Engineer: A strand phenylalanine sits at the heart of this site on SecB, a bacterial chaperone for protein export.

The target sequence is: MTLLRIRADETDVPVVPSDVAMIIGATEPIEVRLDEVHAGPVAAAAAEMQVKFERGQPGFAYVEERDVLMVRLEHKVSCFTADEPESATNVHMQHIVAFQVLHELEVSAAAIGAFIETNAYFIAYPYVRQSITQFTAALGLPPVVLGFMKRDEWPFQEEDGQDDSPKRNADAGSAADKAALELSK

The starting minibinder is: SKYLFVSIKMFYKLVKIVRKIAKEKGLSIAEAAELLKKQADERGLGENNPDLKRFFKLLLVDN

The predicted pose of the binder on its target:
């Protein structure tokens, strides 16, 4: 039996703030770590660089034997020049935020998503900043420093759903979408 | 990572499918989820789709 239970409630409804507060009150962040990084190529010398910040779809897993909610967050930083925008240097990172579930908690599916979007990203932000600084410096870029998070100025854009080569992390989504369509018949 | 993560987007889609089954067949959410799990197993989708396996482990349903 797990402490966390997720109801299959409707997901297209507004989530009341008290639902997120229930998750906050029943959980404790116990770890933030860089889980995976892909970075390169080493930057060519350039006088002027542009920076693009993107994030991927967040995901989660649950460790039943310990009642730990694992949240995976994906971020990408692309550095390029105006005259060679296709020749970007990229830092593509995945961080894990782990939450210990402290007592019985039953929430809607929408509340889990809202918690991740509002709390897990906030907790991870300093770690994402440090990773960006570390890996951009390692690739020979001028230091890229993620600024202060302001509530109205989230610096990461949603990664476009279109990808000519959905090689690594998009496969699960496409395969799952196809399976879901088949099951709905 | 050694854990199989389900994306929030996929999780919501599967919840919508469970709810659609429940409505169309006059089933409780719990019954619809079990039916979906059975259909996935019969079609071999659960074994070859880690997102579906993760969904069925995480989904707790009320009647």
């Amino acid at each position: 039996m797990t402490l966390l239970r997720i109801r299959a409630d409707e997901t297209d409804v507004p989530v009341v703030p008290s639902d997120v507060a229930m998750i906050i009150g029943a959980t404790e962040p116990i770890e933030v770590r860089l889980d995976e990084v892909h970075a390169g190529p080493v930057a060519a010398a350039a006088a002027e660089m542009q920076v693009k910040f993107e994030r991927g779809q967040p995901g989660f897993a649950y460790v039943e034997e310990r009642d730990v909610l694992m949240v995976r967050l994906e971020h990408k930083v692309s550095c390029f020049t105006a005259d060679e925008p296709e020749s970007a240097t990229n830092v593509h990172m995945q961080h894990i935020v782990a939450f210990q579930v402290l007592h019985e908690l039953e929430v809607s599916a929408a509340a889990i998503g809202a918690f991740i979007e509002t709390n897990a990203y906030f907790i991870a932000y300093p770690y994402v900043r440090q990773s960006i600084t570390q890996f951009t410096a390692a690739l020979g870029l001028p230091p890229v420093v993620l600024g202060f998070m302001k509530r109205d100025e989230w610096p990461f854009q949603e990664e476009d759903g279109q990808d000519d080569s959905p090689k690594r992390n998009a496969d699960a989504g496409s395969a799952a979408d196809k399976a879901a369509l088949e099951l709905s018949k | 990572s050694k854990y199989l993560f389900v994306s929030i987007k996929m999780f919501y889609k599967l919840v919508k499918i469970v709810r659609k089954i429940a409505k169309e067949k006059g089933l409780s959410i719990a019954e619809a989820a079990e039916l979906l799990k059975k259909q996935a197993d019969e079609r071999g989708l659960g074994e070859n789709n880690p997102d579906l396996k993760r969904f069925f482990k995480l989904l707790l349903v009320d009647n």

How do they meet?

Analyst: That residue, target Phe60, touches binder Phe5, Val6, Ile8, Phe11 and Leu58. The binder's first helix also reaches acidic target residues, while its second rests against target Leu183. Every structure and binding change here is a computational prediction, unconfirmed by measurement.

Engineer: With the start as the working design, what does L36T+L58D do?

Analyst: Binder Leu36 touches target Leu183, and binder Leu58 lies against target Phe60 and Tyr62. The pair is a predicted loss. Thr36 has no stable partner, Asp58 only grazes target Leu4 and Arg5, and the binder shifts, losing its backbone hydrogen bond to target Ile6. Polar groups probably suit these hydrophobic patches poorly, though neither mutation is isolated.

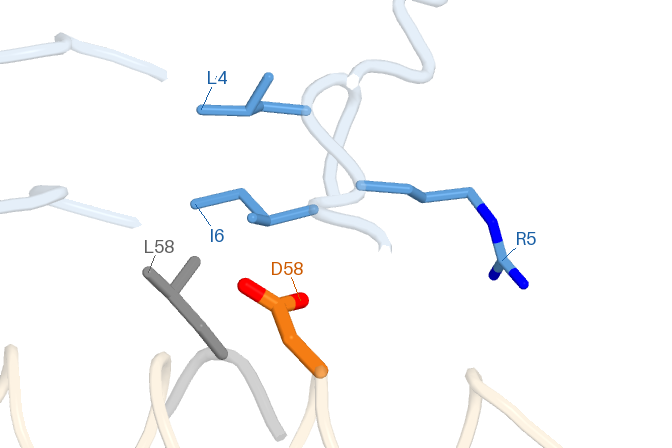
L58D near target Leu4, Arg5 and Ile6, with the old binder overlaid on the new pose, the old side chain gray, the new orange and target residues blue. The close-ups each come from a single predicted structure, whose polar contacts are dashed; the text counts only contacts that most of the models share.

Engineer: What about L4D?

Analyst: Binder Leu4 only brushes target Phe60 and Ala61. The ranking hardly moves, so the working design stays. Asp4 grazes target Ala61, suggesting there is little packing to lose here.

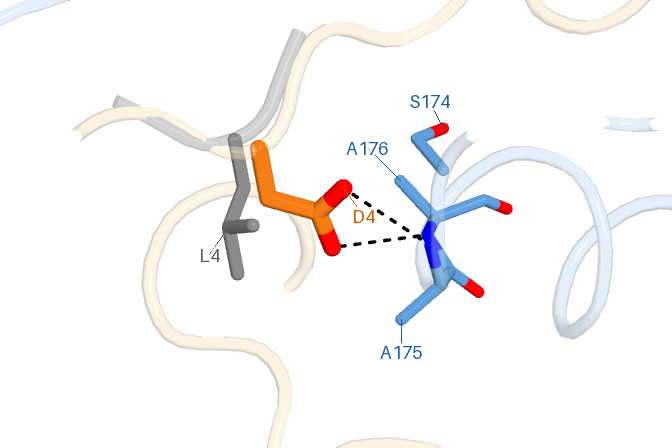
L4D with target Ser174, Ala175 and Ala176.

Engineer: And R19L, in the first helix?

Analyst: Binder Arg19 hydrogen-bonds to the target's Ala8 backbone and touches its Asp9 and Glu10. The predicted effect is neutral, and arginine stays. Leu19 keeps only the Asp9 contact, so that hydrogen bond seems dispensable in this design.

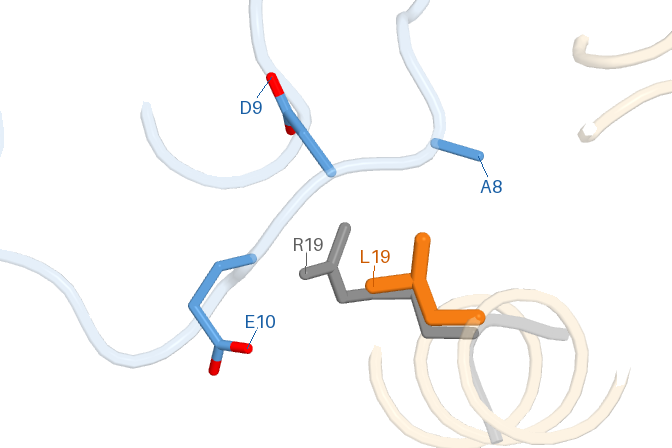
R19L with target Ala8, Asp9 and Glu10.

Engineer: How does S7R+R43L fare?

Analyst: Binder Ser7 skims target Gln57, Pro58 and Gly59, while binder Arg43 bonds to the target's Glu182 backbone and touches its Leu183. This ranks far worse. No reliable placement emerges, so contacts cannot explain it. Arginine might crowd the loop at position 7, but either mutation could be responsible.

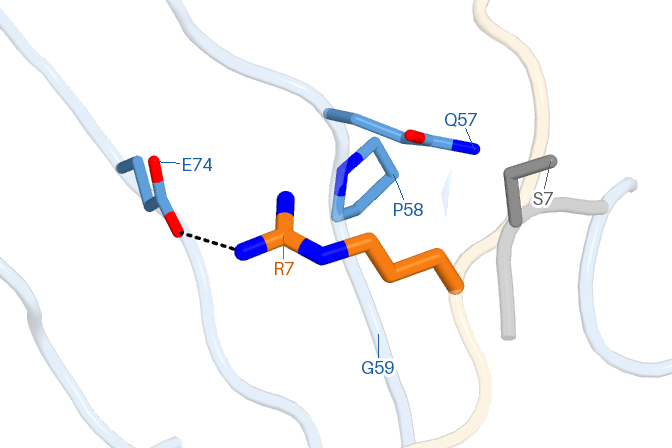
S7R with target Gln57, Pro58, Gly59 and Glu74.

Engineer: What happens with M10F+R43N?

Analyst: Binder Met10 rests on target Ala176 and Asp177, and Arg43 has the contacts just described. Predicted binding is about the same, and neither is kept. Phe10 meets target Asn169, Ala172 and Gly173, while Asn43 grazes target Ala179 and Glu182. Binder Lys25 and Leu35 pick up target Leu183, perhaps offsetting lost contacts.

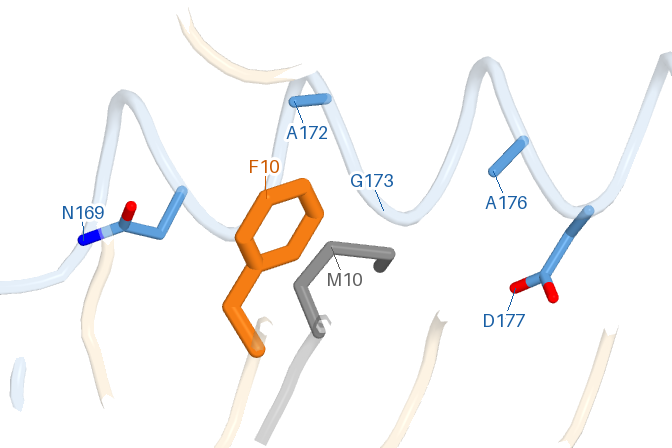
M10F with target Asn169, Ala172, Gly173, Ala176 and Asp177.

Engineer: And D51E+R54M, in the third helix?

Analyst: Binder Asp51 touches target Ala172 and Ala176, while binder Arg54 has no consistent partner. This is a predicted gain, and both enter the working design. Glu51 only brushes target Ala176, but Met54 settles against target Ala61, and binder Lys13 reaches target Ala180. A nonpolar chain plausibly suits that strand better than an unpaired charge, although the credit belongs to the pair.

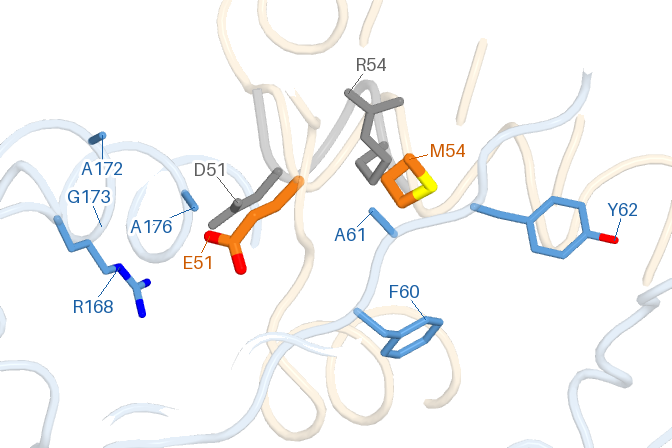
D51E+R54M with target Phe60, Ala61, Tyr62, Arg168, Ala172, Gly173 and Ala176.

Engineer: From there, what does A40F+L52V do?

Analyst: Binder Ala40 and Leu52 both touch target Leu183. The result ranks level and is set aside. Phe40 reaches target Ala176, Val52 loses steady contact, and binder Gln39 meets target Leu183. It looks like an even exchange.

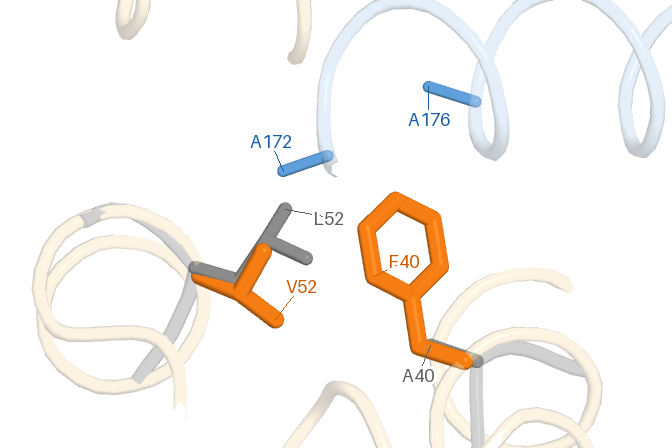
A40F+L52V with target Ala172 and Ala176, the old binder overlaid on the new pose.

Engineer: What about L36F+A40G?

Analyst: Both residues lie in the binder's second helix, against target Leu183. There is no clear predicted change, so neither carries forward. Phe36 retains that contact, Gly40 nearly loses it, and binder Leu45 and Leu52 let go. The exact packing around target Leu183 appears to matter little.

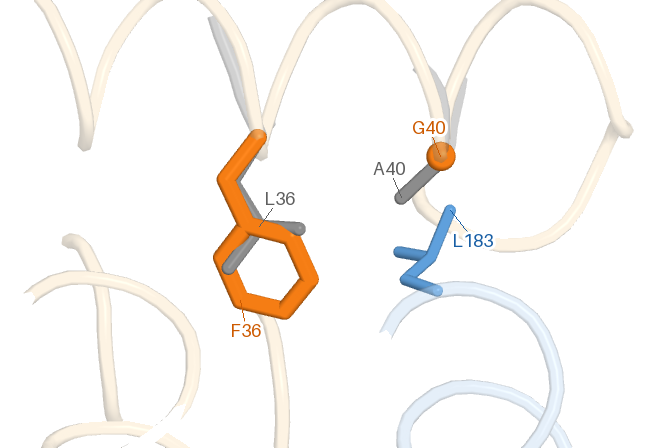
L36F+A40G with target Leu183.

Engineer: How does R19K+D62G compare?

Analyst: Binder Arg19 now has a salt bridge to target Glu10 alongside its earlier contacts, and binder Asp62 has one to target Arg5. The variant is predicted to bind more weakly. Lys19 touches only target Asp9, Gly62 makes a backbone hydrogen bond to target Arg5, and binder Lys16 loses its bridge to target Asp12. Lost charge pairing is a likely cause, with the blame unresolved.

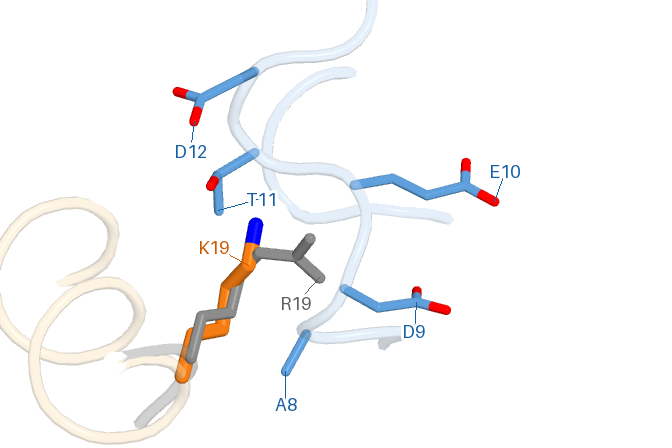
R19K with target Ala8, Asp9, Glu10, Thr11 and Asp12.

Engineer: And K16S+K20T?

Analyst: Binder Lys16 pairs with target Asp12, and binder Lys20 bonds to the target's Ser184 backbone. The ranking holds steady, and the lysines stay. Ser16 has no lasting contact and Thr20 skims target Ala175, so neither lysine seems essential, perhaps because water competes for such interactions.

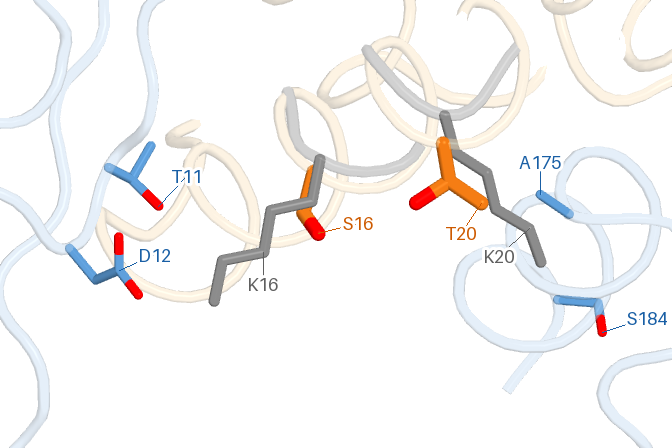
K16S+K20T with target Thr11, Asp12, Ala175 and Ser184.

Engineer: What comes of S1N+R19K?

Analyst: Binder Ser1 grazes target Asp35 and Glu36, while binder Arg19 holds the target loop from Ala8 to Glu10. The predicted effect is negative. Asn1 has no steady partner, and Lys19 keeps the Glu10 salt bridge but lacks the Ala8 hydrogen bond. Both trials containing R19K rank worse, which casts suspicion on lysine. Yet leucine drops that bond without penalty in the starting design, so the contacts don't fully explain it.

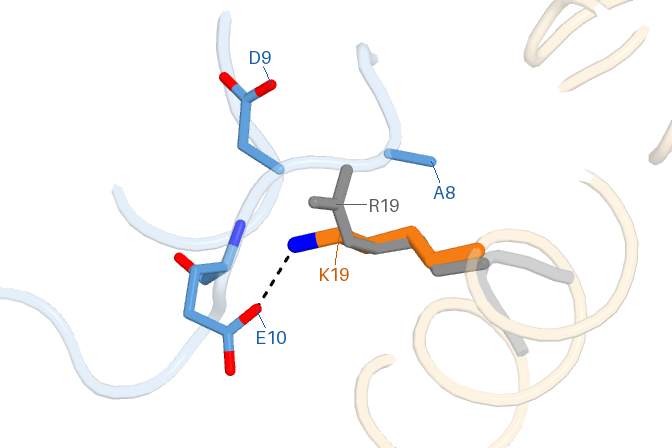
R19K with target Ala8, Asp9 and Glu10.

Engineer: What about S1H+M54I?

Analyst: Binder Ser1 has only those glancing contacts, and binder Met54 rests on target Ala61. The predictions give roughly a tie, leaving the working design unchanged. His1 finds no stable partner, and Ile54 lightly touches target Phe60 and Ala61. Position 54 may accept different nonpolar shapes.

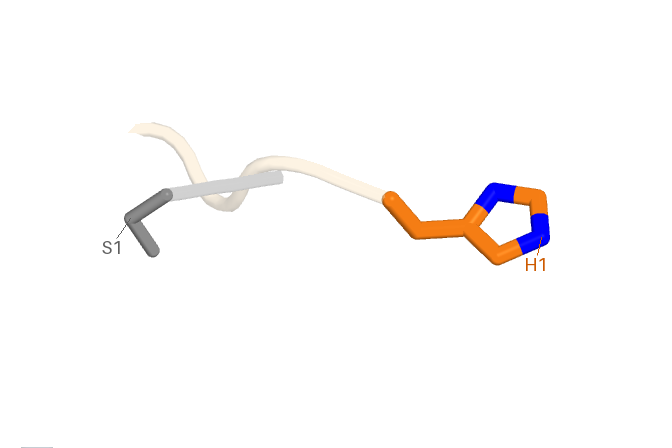
S1H, with the old binder overlaid on the new pose and no target residue near enough to draw.

Engineer: How does I17W+A40L fare?

Analyst: Binder Ile17 touches target Ala180 and Ser184, and binder Ala40 touches target Leu183. It ranks about the same and is not adopted. Both larger side chains merely brush the target helix around Ala179, and binder Lys13 loses its salt bridge to target Asp177. Extra bulk apparently buys nothing here.

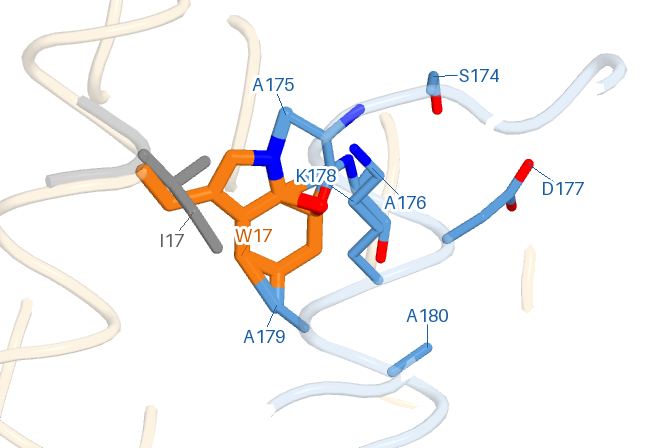
I17W with the target stretch from Ser174 to Ala180.

Engineer: And L4D on the current working design?

Analyst: Binder Leu4 still only skims target Phe60 and Ala61. This time the variant is predicted to bind more tightly, and the mutation is kept. Asp4 skims the same residues, while binder Leu58 gains target Leu4 and binder Leu60 gains target Glu106. Both contacts also appear in neutral trials, so they don't explain the result. The effect may depend on having D51E+R54M present.

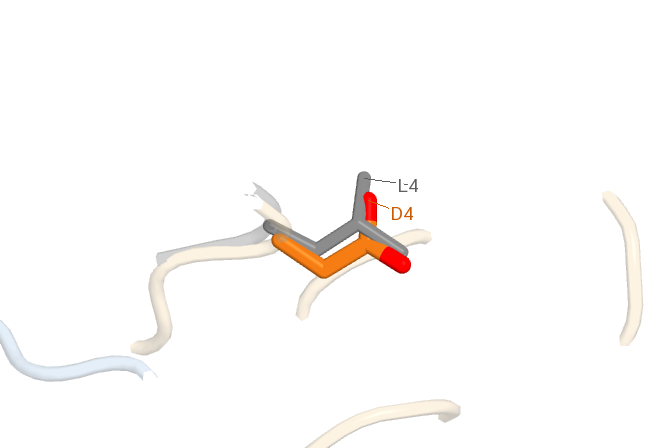
L4D, with no target residue near enough to draw.

Engineer: What does K57H+L59K do?

Analyst: Binder Lys57 touches target Glu64 and makes a backbone hydrogen bond to target Arg5, while binder Leu59 touches target Ala8. The pair ranks better and joins the working design. His57 only grazes target Glu64, but Lys59 lies along target Arg5 and bonds backbone to backbone with target Ile6. Since lysine and arginine are both positive, better alignment of the binder's tail seems likelier than attraction between them. Neither mutation can be credited alone.

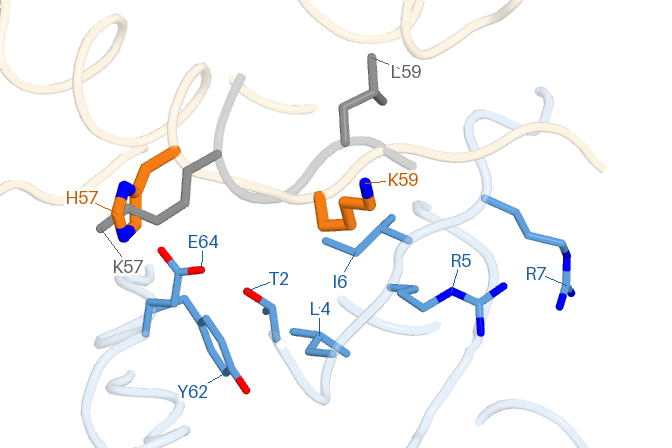
K57H+L59K with target Thr2, Leu4, Arg5, Ile6, Arg7, Tyr62 and Glu64.

Engineer: And M54I+K59R?

Analyst: Binder Met54 now touches target Ala61 and Tyr62, and binder Lys59 holds target Arg5 and Ile6. Predicted binding is essentially unchanged, so neither is retained. Ile54 keeps the Ala61 contact, and Arg59 reproduces the lysine's contacts, as might be expected if the backbone does much of the work.

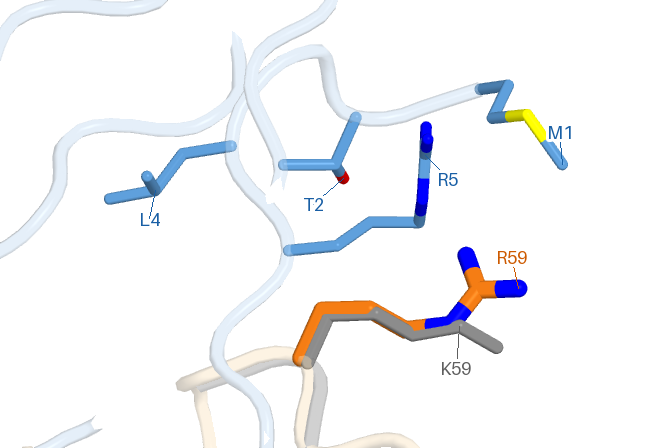
K59R with target Met1, Thr2, Leu4 and Arg5.

Engineer: Which design is best overall?

Analyst: The one carrying L4D+D51E+R54M+K57H+L59K. It ranks far better than the start, and its interface is predicted with confidence.

Its sequence is: SKYDFVSIKMFYKLVKIVRKIAKEKGLSIAEAAELLKKQADERGLGENNPELKMFFHLKLVDN

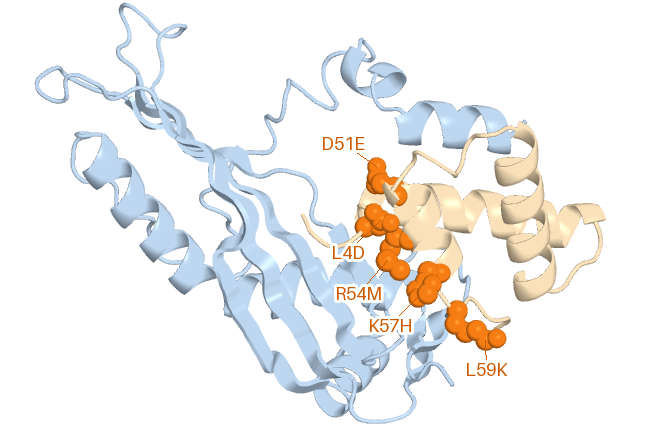
The final complex, with the target pale blue, the binder pale orange and side chains that differ from the start as orange spheres.

Engineer: So what does this target want from a binder?

Analyst: The predictions favor nonpolar side chains around target Phe60, Ala61 and Tyr62, supplied by binder Phe5, Val6, Phe11, Met54 and Leu58, with Tyr3 and Ile8 extending the patch. Of these, only 54 and 58 are varied, so the others' importance is inferred from contacts. They also favor backbone pairing: binder Val6 and Ile8 with target Phe60 and Pro58, and binder Lys59 and Val61 with the target strand at Ile6. Lysine or arginine serves at 59.

Binder Arg19 suits the acidic target loop, though leucine is tolerated, and aspartate is favored at binder position 4 once Glu51 and Met54 are present. The target helix around Leu183 accepts varied packing without rewarding bulk. The changes to avoid, each seen only in pairs, are polar replacements for binder Leu36 and Leu58, S7R+R43L, and R19K alongside either D62G or S1N.